The binder covers a surface of bacterial 2-amino-4-hydroxy-6-hydroxymethyldihydropteridine pyrophosphokinase where strands, helices and loops present hydrophobic side chains among polar and charged ones. It is a nanobody, and it meets this target with its three CDR loops and part of its framework.

Target sequence: MHTVYLSLGSNIGNRKRAMREAIEKIGKEIGPVIRQSSLLETAPWGFESPNMFLNACVCVETDLPPRRLLDATQRIERDMGRLSKSTDGQYHDRIIDIDILLYDAVKVNEPDLQIPHPLMYERDFVMTPLQEVLVEK

Starting binder: QVKLEESGGGLVQAGRSLRLSCAASEHLDNLQIMGWFRQAPGKERESVAVIVIVIGVTSYADSVKGRFTISRDNAKKTLYLQMNSLKPEDTAVYYCAAWTGKNGGRPSWGQGTQVTVSS

In silico complex, binder last:
């Protein structure tokens, strides 16, 4: 069992429903969700959009190693993305984004997998929800 | 389990500054996250400031942004909280916490240090 923190973001359609569905899928496919933050509304990062994000963080226990965890988060993103119209390019509006923030006290530095996540350097939309899930209510 | 010991609390006038210290029993680089929490009488414990150790990223409660600064000294195995422009509402027991990523994601806590801000 490993303790991991995942950041979630949604800025298209029914954002609250997307967040709830993602957390349910995480619980089923990755492992038990131990703690969950409130939803934080923020402006888009890294691209222009009139659509505001909802952001949250979850604390999850999992047996998945880091690479397998990444595969699972990406599959959930793709499965939920099939419900929306695809567009070209990167940094577009998204039904759901799921990022791995922390995995135990482990460091991973591979081209497509960095833990702790680089977004933690840049934005309160990651750190504020993370701060909420550090302790039990 | 990492052991934590806070110091530096006390009675201080509003508008003044105080620095809290938290000595850890092991190297800070072995830790995932450290932070300061506080609990005022009759209230729930609340997060004040946290730092992700390996990358140095910090986050603060809105009520203390611009006034408090979390920092660390790896050589001394010590976490700090610089508290400037103190207000009576900052009165609380302040706790240091550390996460190793083990123990089911639960932190180790210090015993706390009292901060009392008088008008």
């Amino acid at each position: 069992m490993h303790t991991v923190y995942l950041s979630l973001g949604s800025n298209i359609g029914n954002r609250k429903r997307a967040m709830r569905e993602a957390i349910e899928k995480i619980g089923k496919e990755i492992g038990p969700v131990i703690r969950q933050s409130s939803l934080l509304e923020t402006a888009p990062w890294g691209f222009e959009s009139p659509n505001m994000f909802l952001n949250a963080c979850v604390c999850v226990e999992t047996d998945l190693p880091p690479r397998r965890l990444l595969d699972a988060t990406q599959r959930i993103e793709r499965d939920m993305g099939r419900l929306s119209k695809s567009t070209d390019g990167q940094y577009h509006d998204r039904i759901i984004d799921i990022d791995i923030l922390l995995y135990d006290a482990v460091k991973v530095n591979e081209p497509d997998l960095q833990i702790p996540h680089p977004l933690m350097y840049e934005r309160d939309f990651v750190m504020t929800p993370l701060q909420e899930v550090l302790v039990e209510k | 389990q990492v052991k934590l010991e806070e110091s530096g609390g006390g009675l201080v006038q509003a508008g003044r500054s105080l620095r809290l210290s938290c000595a850890a029993s092991e190297h800070l680089d072995n830790l995932q996250i450290m932070g300061w929490f506080r609990q005022a009488p009759g209230k729930e414990r609340e997060s004040v400031a946290v730092i992700v150790i390996v990358i140095g990223v910090t986050s603060y409660a809105d009520s203390v942004k611009g006034r408090f600064t979390i920092s660390r000294d790896n050589a001394k195995k010590t976490l700090y909280l610089q508290m400037n422009s103190l207000k009576p509402e900052d009165t609380a027991v302040y706790y240091c916490a550390a996460w190793t990523g083990k123990n089911g994601g639960r932190p180790s806590w210090g015993q706390g240090t009292q901060v009392t801000v008088s008008s």

Numbering is sequential along each chain. All structures and binding effects here are computed predictions, not experimental findings. Each round modifies the best design so far, called the parent, and changes are kept only where stated.

## Round 1: S59Y

Here S59Y is examined, and predicted binding is essentially unaffected. In CDR2, S59 touches target M127 and hydrogen-bonds to Q131. With tyrosine the binder sits differently, and the ring lies against target P118 and Y121, with a hydrogen bond to the P118 backbone. One arrangement seems as good as the other.

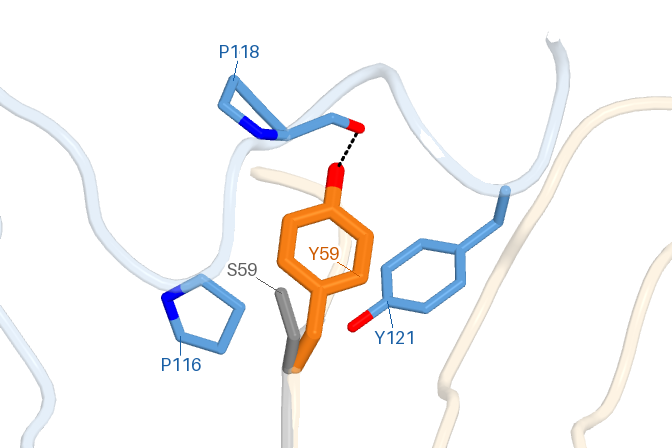
S59Y near target P116, P118 and Y121, with the old binder overlaid on the new pose (old side chain gray, new orange, target residues blue). In every panel, a dashed line is a polar contact in that particular model; the text counts only contacts that most of the models share.

## Round 2: V54Y, V57W, G105I

After V54Y, V57W and G105I, the binder shows a large predicted loss in affinity, and no reliable pose emerges. The parent's V54 meets target K107 and P116, and V57 meets M120, Y121 and M127. Aromatic rings may overfill these sites, although G105I could also contribute.

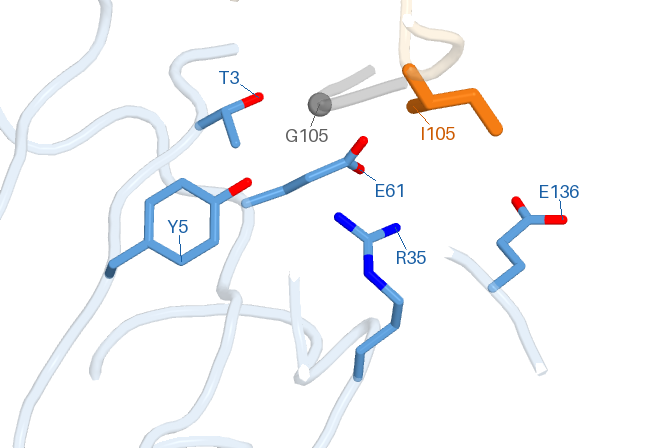
G105I near target T3, R35 and E61, overlaid on the parent's pose.

## Round 3: G105Y

Should G105Y be adopted, the target is expected to be held about equally tightly. This CDR3 residue moves its backbone hydrogen bond from target R35 to T3, and its ring meets I34 and E61. The added contact brings no evident advantage.

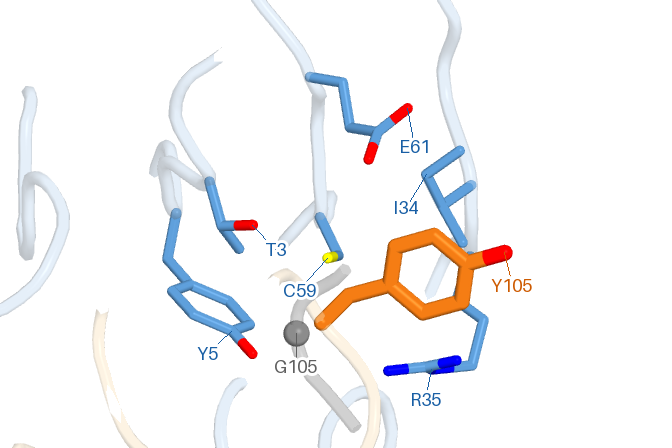
G105Y beside target T3, I34, R35 and E61.

## Round 4: I33Y

Here I33Y is examined, and predicted binding is greatly diminished. In CDR1, I33 rests against target L102 and L134, whereas the variant cannot be placed with confidence. A long, hydroxyl-tipped ring probably fits poorly against these leucines.

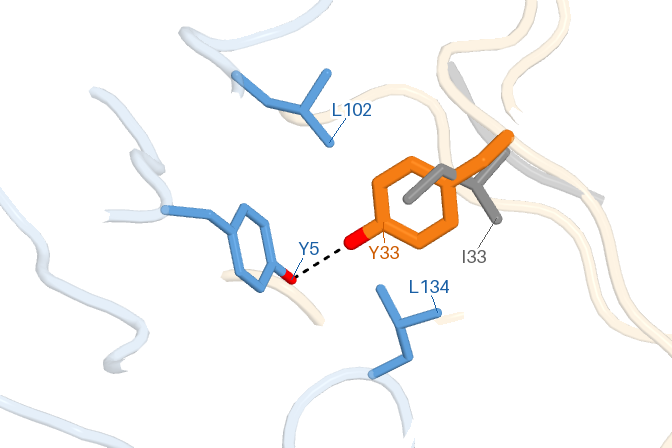
I33Y beside target Y5, L102 and L134.

## Round 5: Q32M

After Q32M, the binder shows a predicted gain in affinity. Methionine gives up glutamine's hydrogen bond to the target D104 backbone, but keeps contact with L102 and D104 and reaches Y5. A flexible, nonpolar chain plausibly suits the leucine and aromatic ring better than an amide does. Elsewhere, binder R106 gains contact with target E136. Q32M is kept.

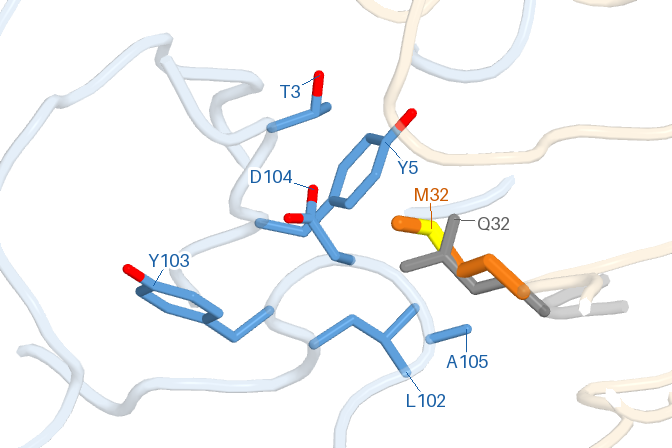
Q32M among target Y5, L102 and D104.

## Round 6: G101P

Should G101P be adopted, the target is predicted to be held far more weakly. The G101 backbone in CDR3 hydrogen-bonds to target T3; proline makes no lasting contact, and the binder shifts. Proline restricts the backbone and lacks an amide hydrogen, either of which could disturb this loop.

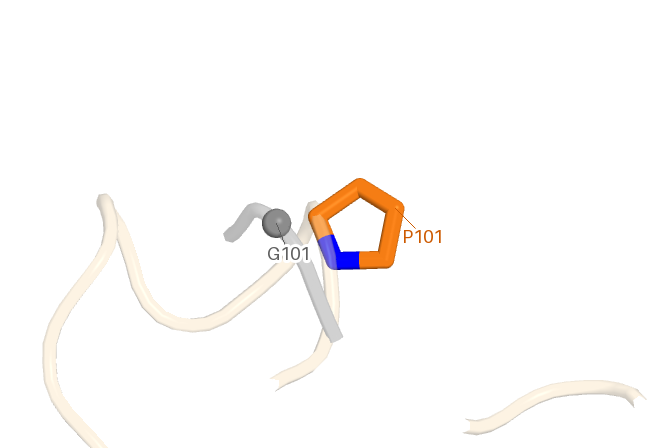
G101P, with the old binder overlaid on the new pose.

## Round 7: V50I, S59F, G101A

Here V50I, S59F and G101A are examined, and modelled binding is sharply diminished. I50 and F59 both touch target M127 and Q131, while A101 keeps the bond to T3. However, binder V52 and I55 lose target M120, and I55 also loses Y121. Added bulk may ease CDR2 off this patch, but no single change can be blamed.

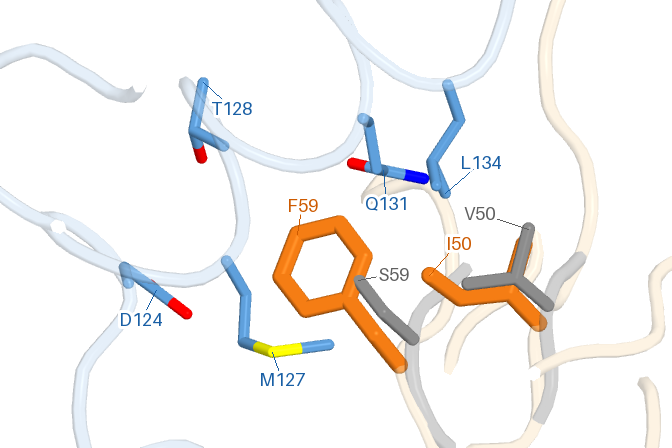
S59F and V50I near target M127, Q131 and L134.

## Round 8: I33M, S59Y, G104L

After I33M, S59Y and G104L, computed affinity rises above the parent's. M33 retains target L102 and L134 and adds Y5. Y59 lies against target M127 and Q131, without serine's hydrogen bond. Where G104 only grazes the target, L104 meets E61 and forms a backbone hydrogen bond to R35. All three are kept, though their separate contributions are unknown.

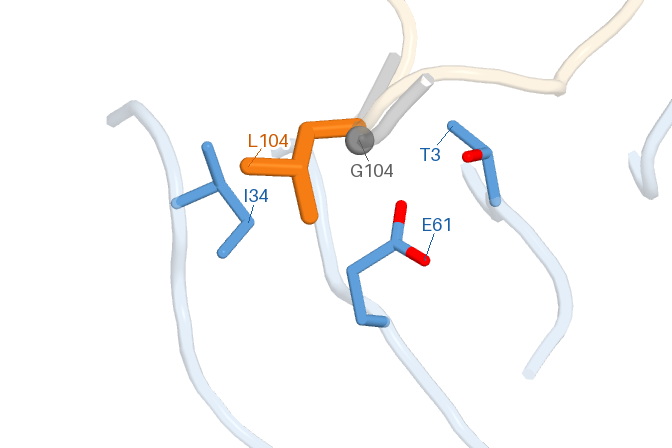
G104L beside target T3, I34 and E61.

## Round 9: L31R, V52I, Y59Q

Should L31R, V52I and Y59Q be adopted, a much weaker hold is predicted, with no dependable pose. In the parent, L31 skims target A105, V52 touches M120, and Y59 covers M127 and Q131. Losing the ring or crowding position 52 might be responsible.

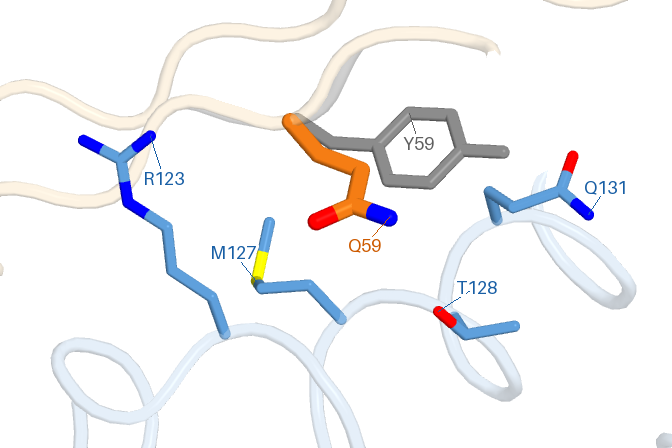
Y59Q near target M127, T128 and Q131, overlaid on the parent's pose.

## Round 10: M32L, M33F, V54S

Here M32L, M33F and V54S are examined. Predicted binding is greatly diminished, and the binder's placement is uncertain. Both parental methionines contact target Y5 and L102. F33 may repeat the difficulty of tyrosine there, while S54 offers less nonpolar surface to target K107 and P116.

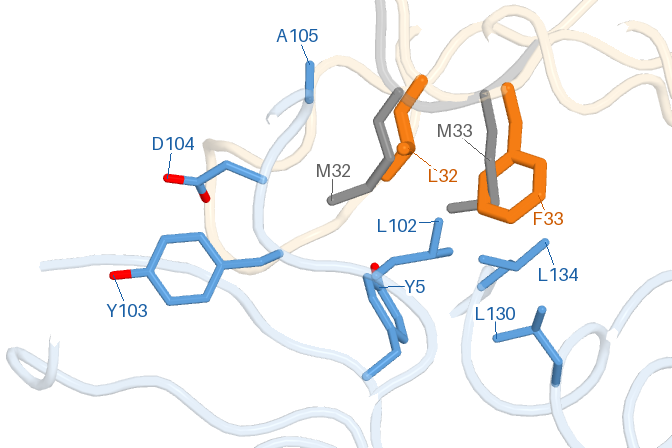
M32L and M33F near target Y5, L102, D104 and L134.

## Round 11: I55F, T100G, P107M

After I55F, T100G and P107M, the binder shows a steep loss in predicted affinity and lacks a convincing pose. The parent's I55 fits against target P116, M120 and Y121, and P107 against V135, while T100 hardly reaches the surface. Phenylalanine may crowd its site, and the other changes may loosen CDR3.

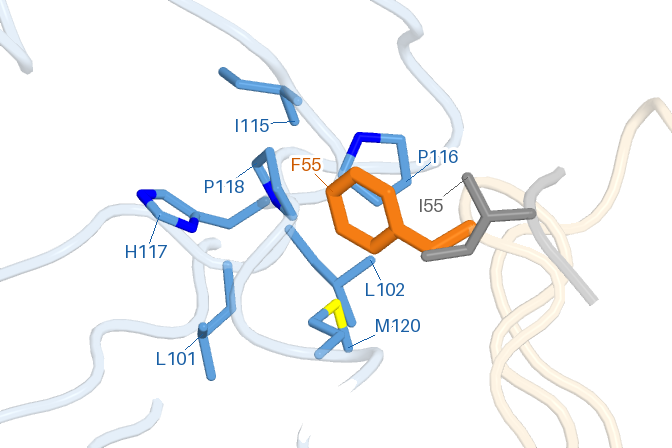
I55F near target P116 and M120, overlaid on the parent's pose.

## Round 12: M33L

Should M33L be adopted, the target is expected to be held more tightly. Leucine keeps target L102 but gives up Y5 and L134, so its contacts do not explain the gain. It may simply lose less freedom on binding than methionine does. M33L is kept.

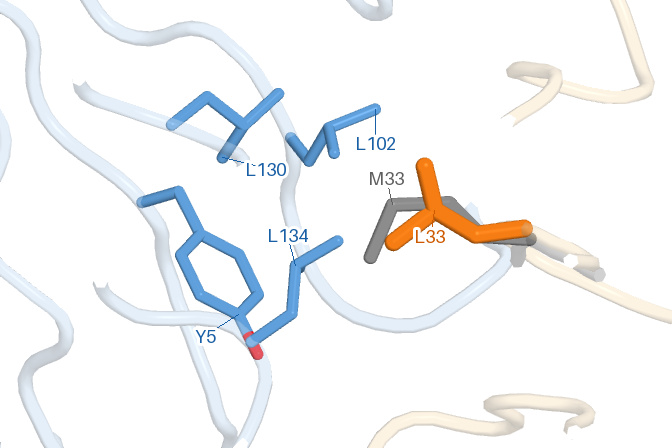
M33L beside target Y5, L102 and L134.

## Round 13: T58L, Y59K, W99M

Here T58L, Y59K and W99M are examined. Computed binding is severely diminished, leaving no trustworthy pose. The parent's T58 is peripheral, but Y59 covers target M127, T128 and Q131, and W99 rests on L134 and hydrogen-bonds to its backbone. Methionine cannot donate that bond, and removing both aromatic side chains probably costs packing.

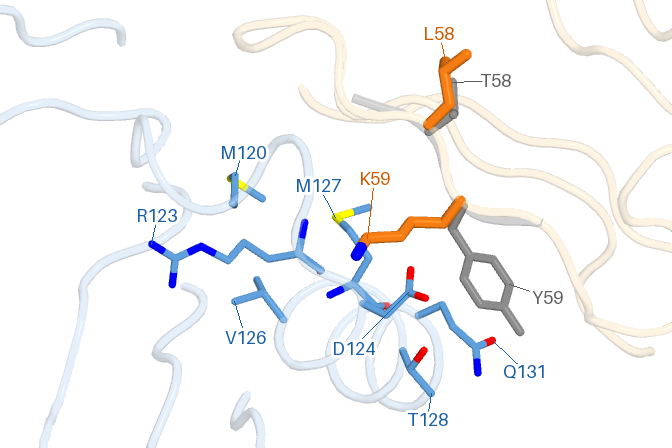
Y59K and T58L near target M127, T128 and Q131, overlaid on the parent's pose.

## Round 14: I55Q, L104K, G105S

After I55Q, L104K and G105S, predicted affinity falls far below the parent's. Q55 keeps target P116 but loses M120 and Y121, and binder V57 loses target M120 and M127. Despite its charge, K104 forms no salt bridge with target E61, while S105 retains the bond to R35. Weakened hydrophobic packing in CDR2 is one plausible cause.

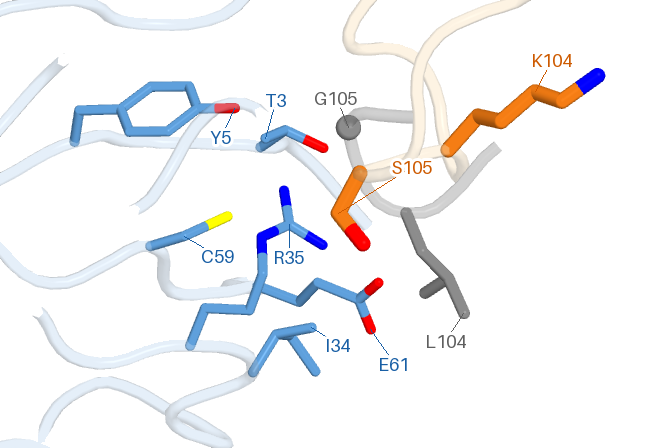
G105S and L104K near target T3, I34, R35 and E61.

## Round 15: L31V, V52T, L104V

Should L31V, V52T and L104V be adopted, the modelled hold is much weaker. Position 31 remains marginal. The more polar T52 keeps target M120 but loses P116 and M127. V104 touches target I34 and E61 but lacks the backbone bond to R35. Either loss could matter.

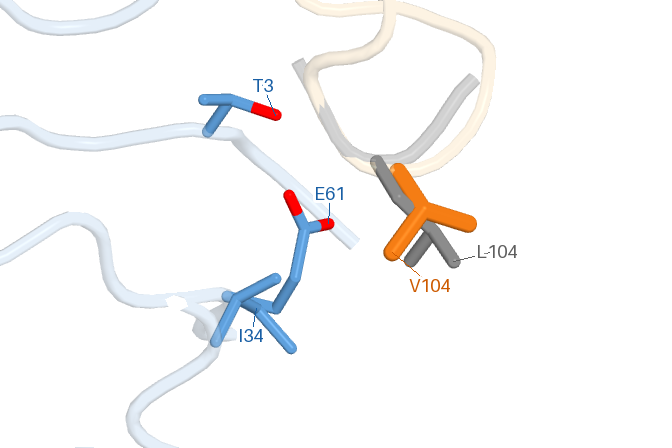
L104V beside target T3, I34 and E61.

## Round 16: G101H, L104S, G105Y

Here G101H, L104S and G105Y are examined. Predicted binding is greatly diminished, and the pose is unresolved. In the parent, these positions make backbone hydrogen bonds to target T3 and R35. Since G105Y alone is tolerated in an earlier parent, suspicion falls on the other two changes or on the combination.

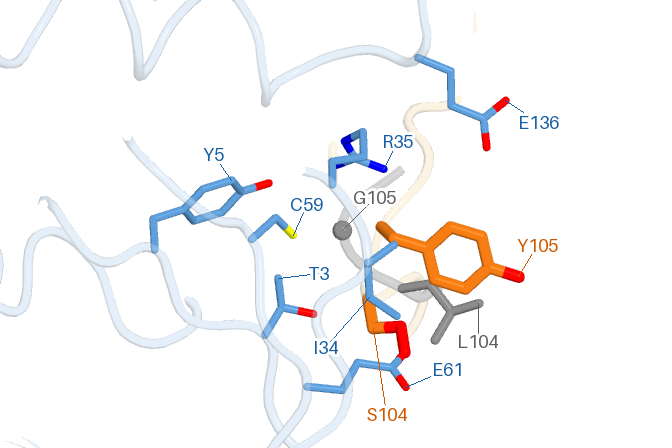
G105Y and L104S near target T3, R35 and E61.

## Round 17: R106H

After R106H, the binder shows approximate parity with the parent in predicted affinity. Histidine keeps contact with target E136 but loses arginine's salt bridge, suggesting that the charge pair adds little. The parent is retained.

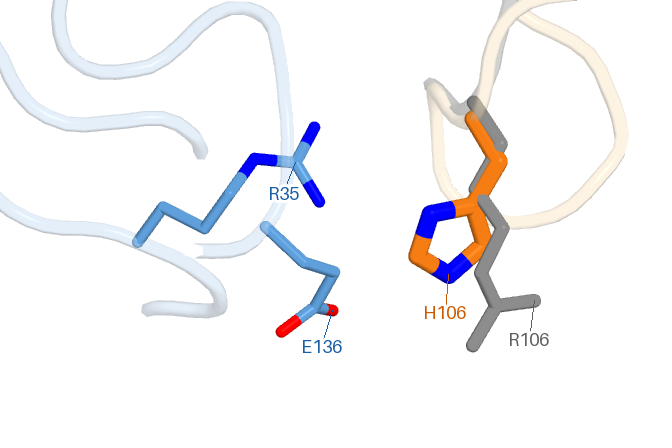
R106H beside target R35 and E136.

## What the target wants

The best design, from round 12, carries Q32M, I33L, S59Y and G104L. It has a confidently modelled interface and is predicted to bind far better than the starting design.

Final binder: QVKLEESGGGLVQAGRSLRLSCAASEHLDNLMLMGWFRQAPGKERESVAVIVIVIGVTYYADSVKGRFTISRDNAKKTLYLQMNSLKPEDTAVYYCAAWTGKNLGRPSWGQGTQVTVSS

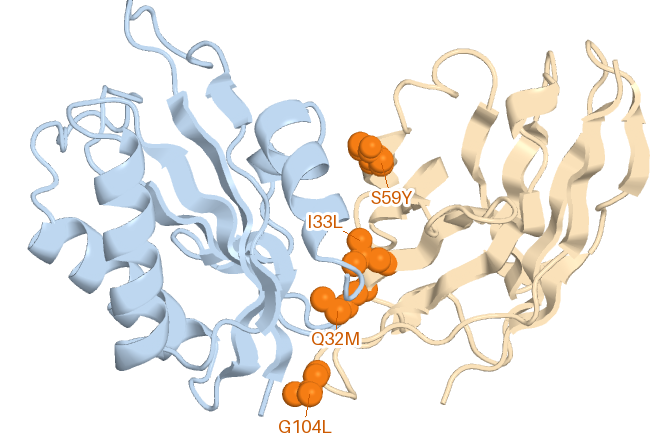
The final complex, with the target pale blue, the binder pale orange and side chains that differ from the start as orange spheres.

In CDR1, the predictions favor nonpolar, nonaromatic side chains facing target L102. Methionine at 32 and leucine at 33 are each supported by a single change, and rings at 33 are best avoided.

In CDR2, they favor keeping the aliphatic V52, V54, I55 and V57 over the target patch around P116, M120, Y121 and M127. Bulkier or more polar replacements fare poorly, although always alongside other changes. Tyrosine at 59 fits against target M127 and Q131, but shows no benefit on its own.

In CDR3, the favored design keeps W99 against target L134, with G101, L104 and G105 offering backbone hydrogen bonds to target T3 and R35. Binder P107 joins framework F37 and W109 around target V135. Position 101 is best left as glycine, with proline clearly disfavored, whereas 105 and 106 allow some variation. Overall, the predictions favor well-fitted hydrophobic side chains and an undisturbed CDR3 backbone over simply adding bulk or contacts.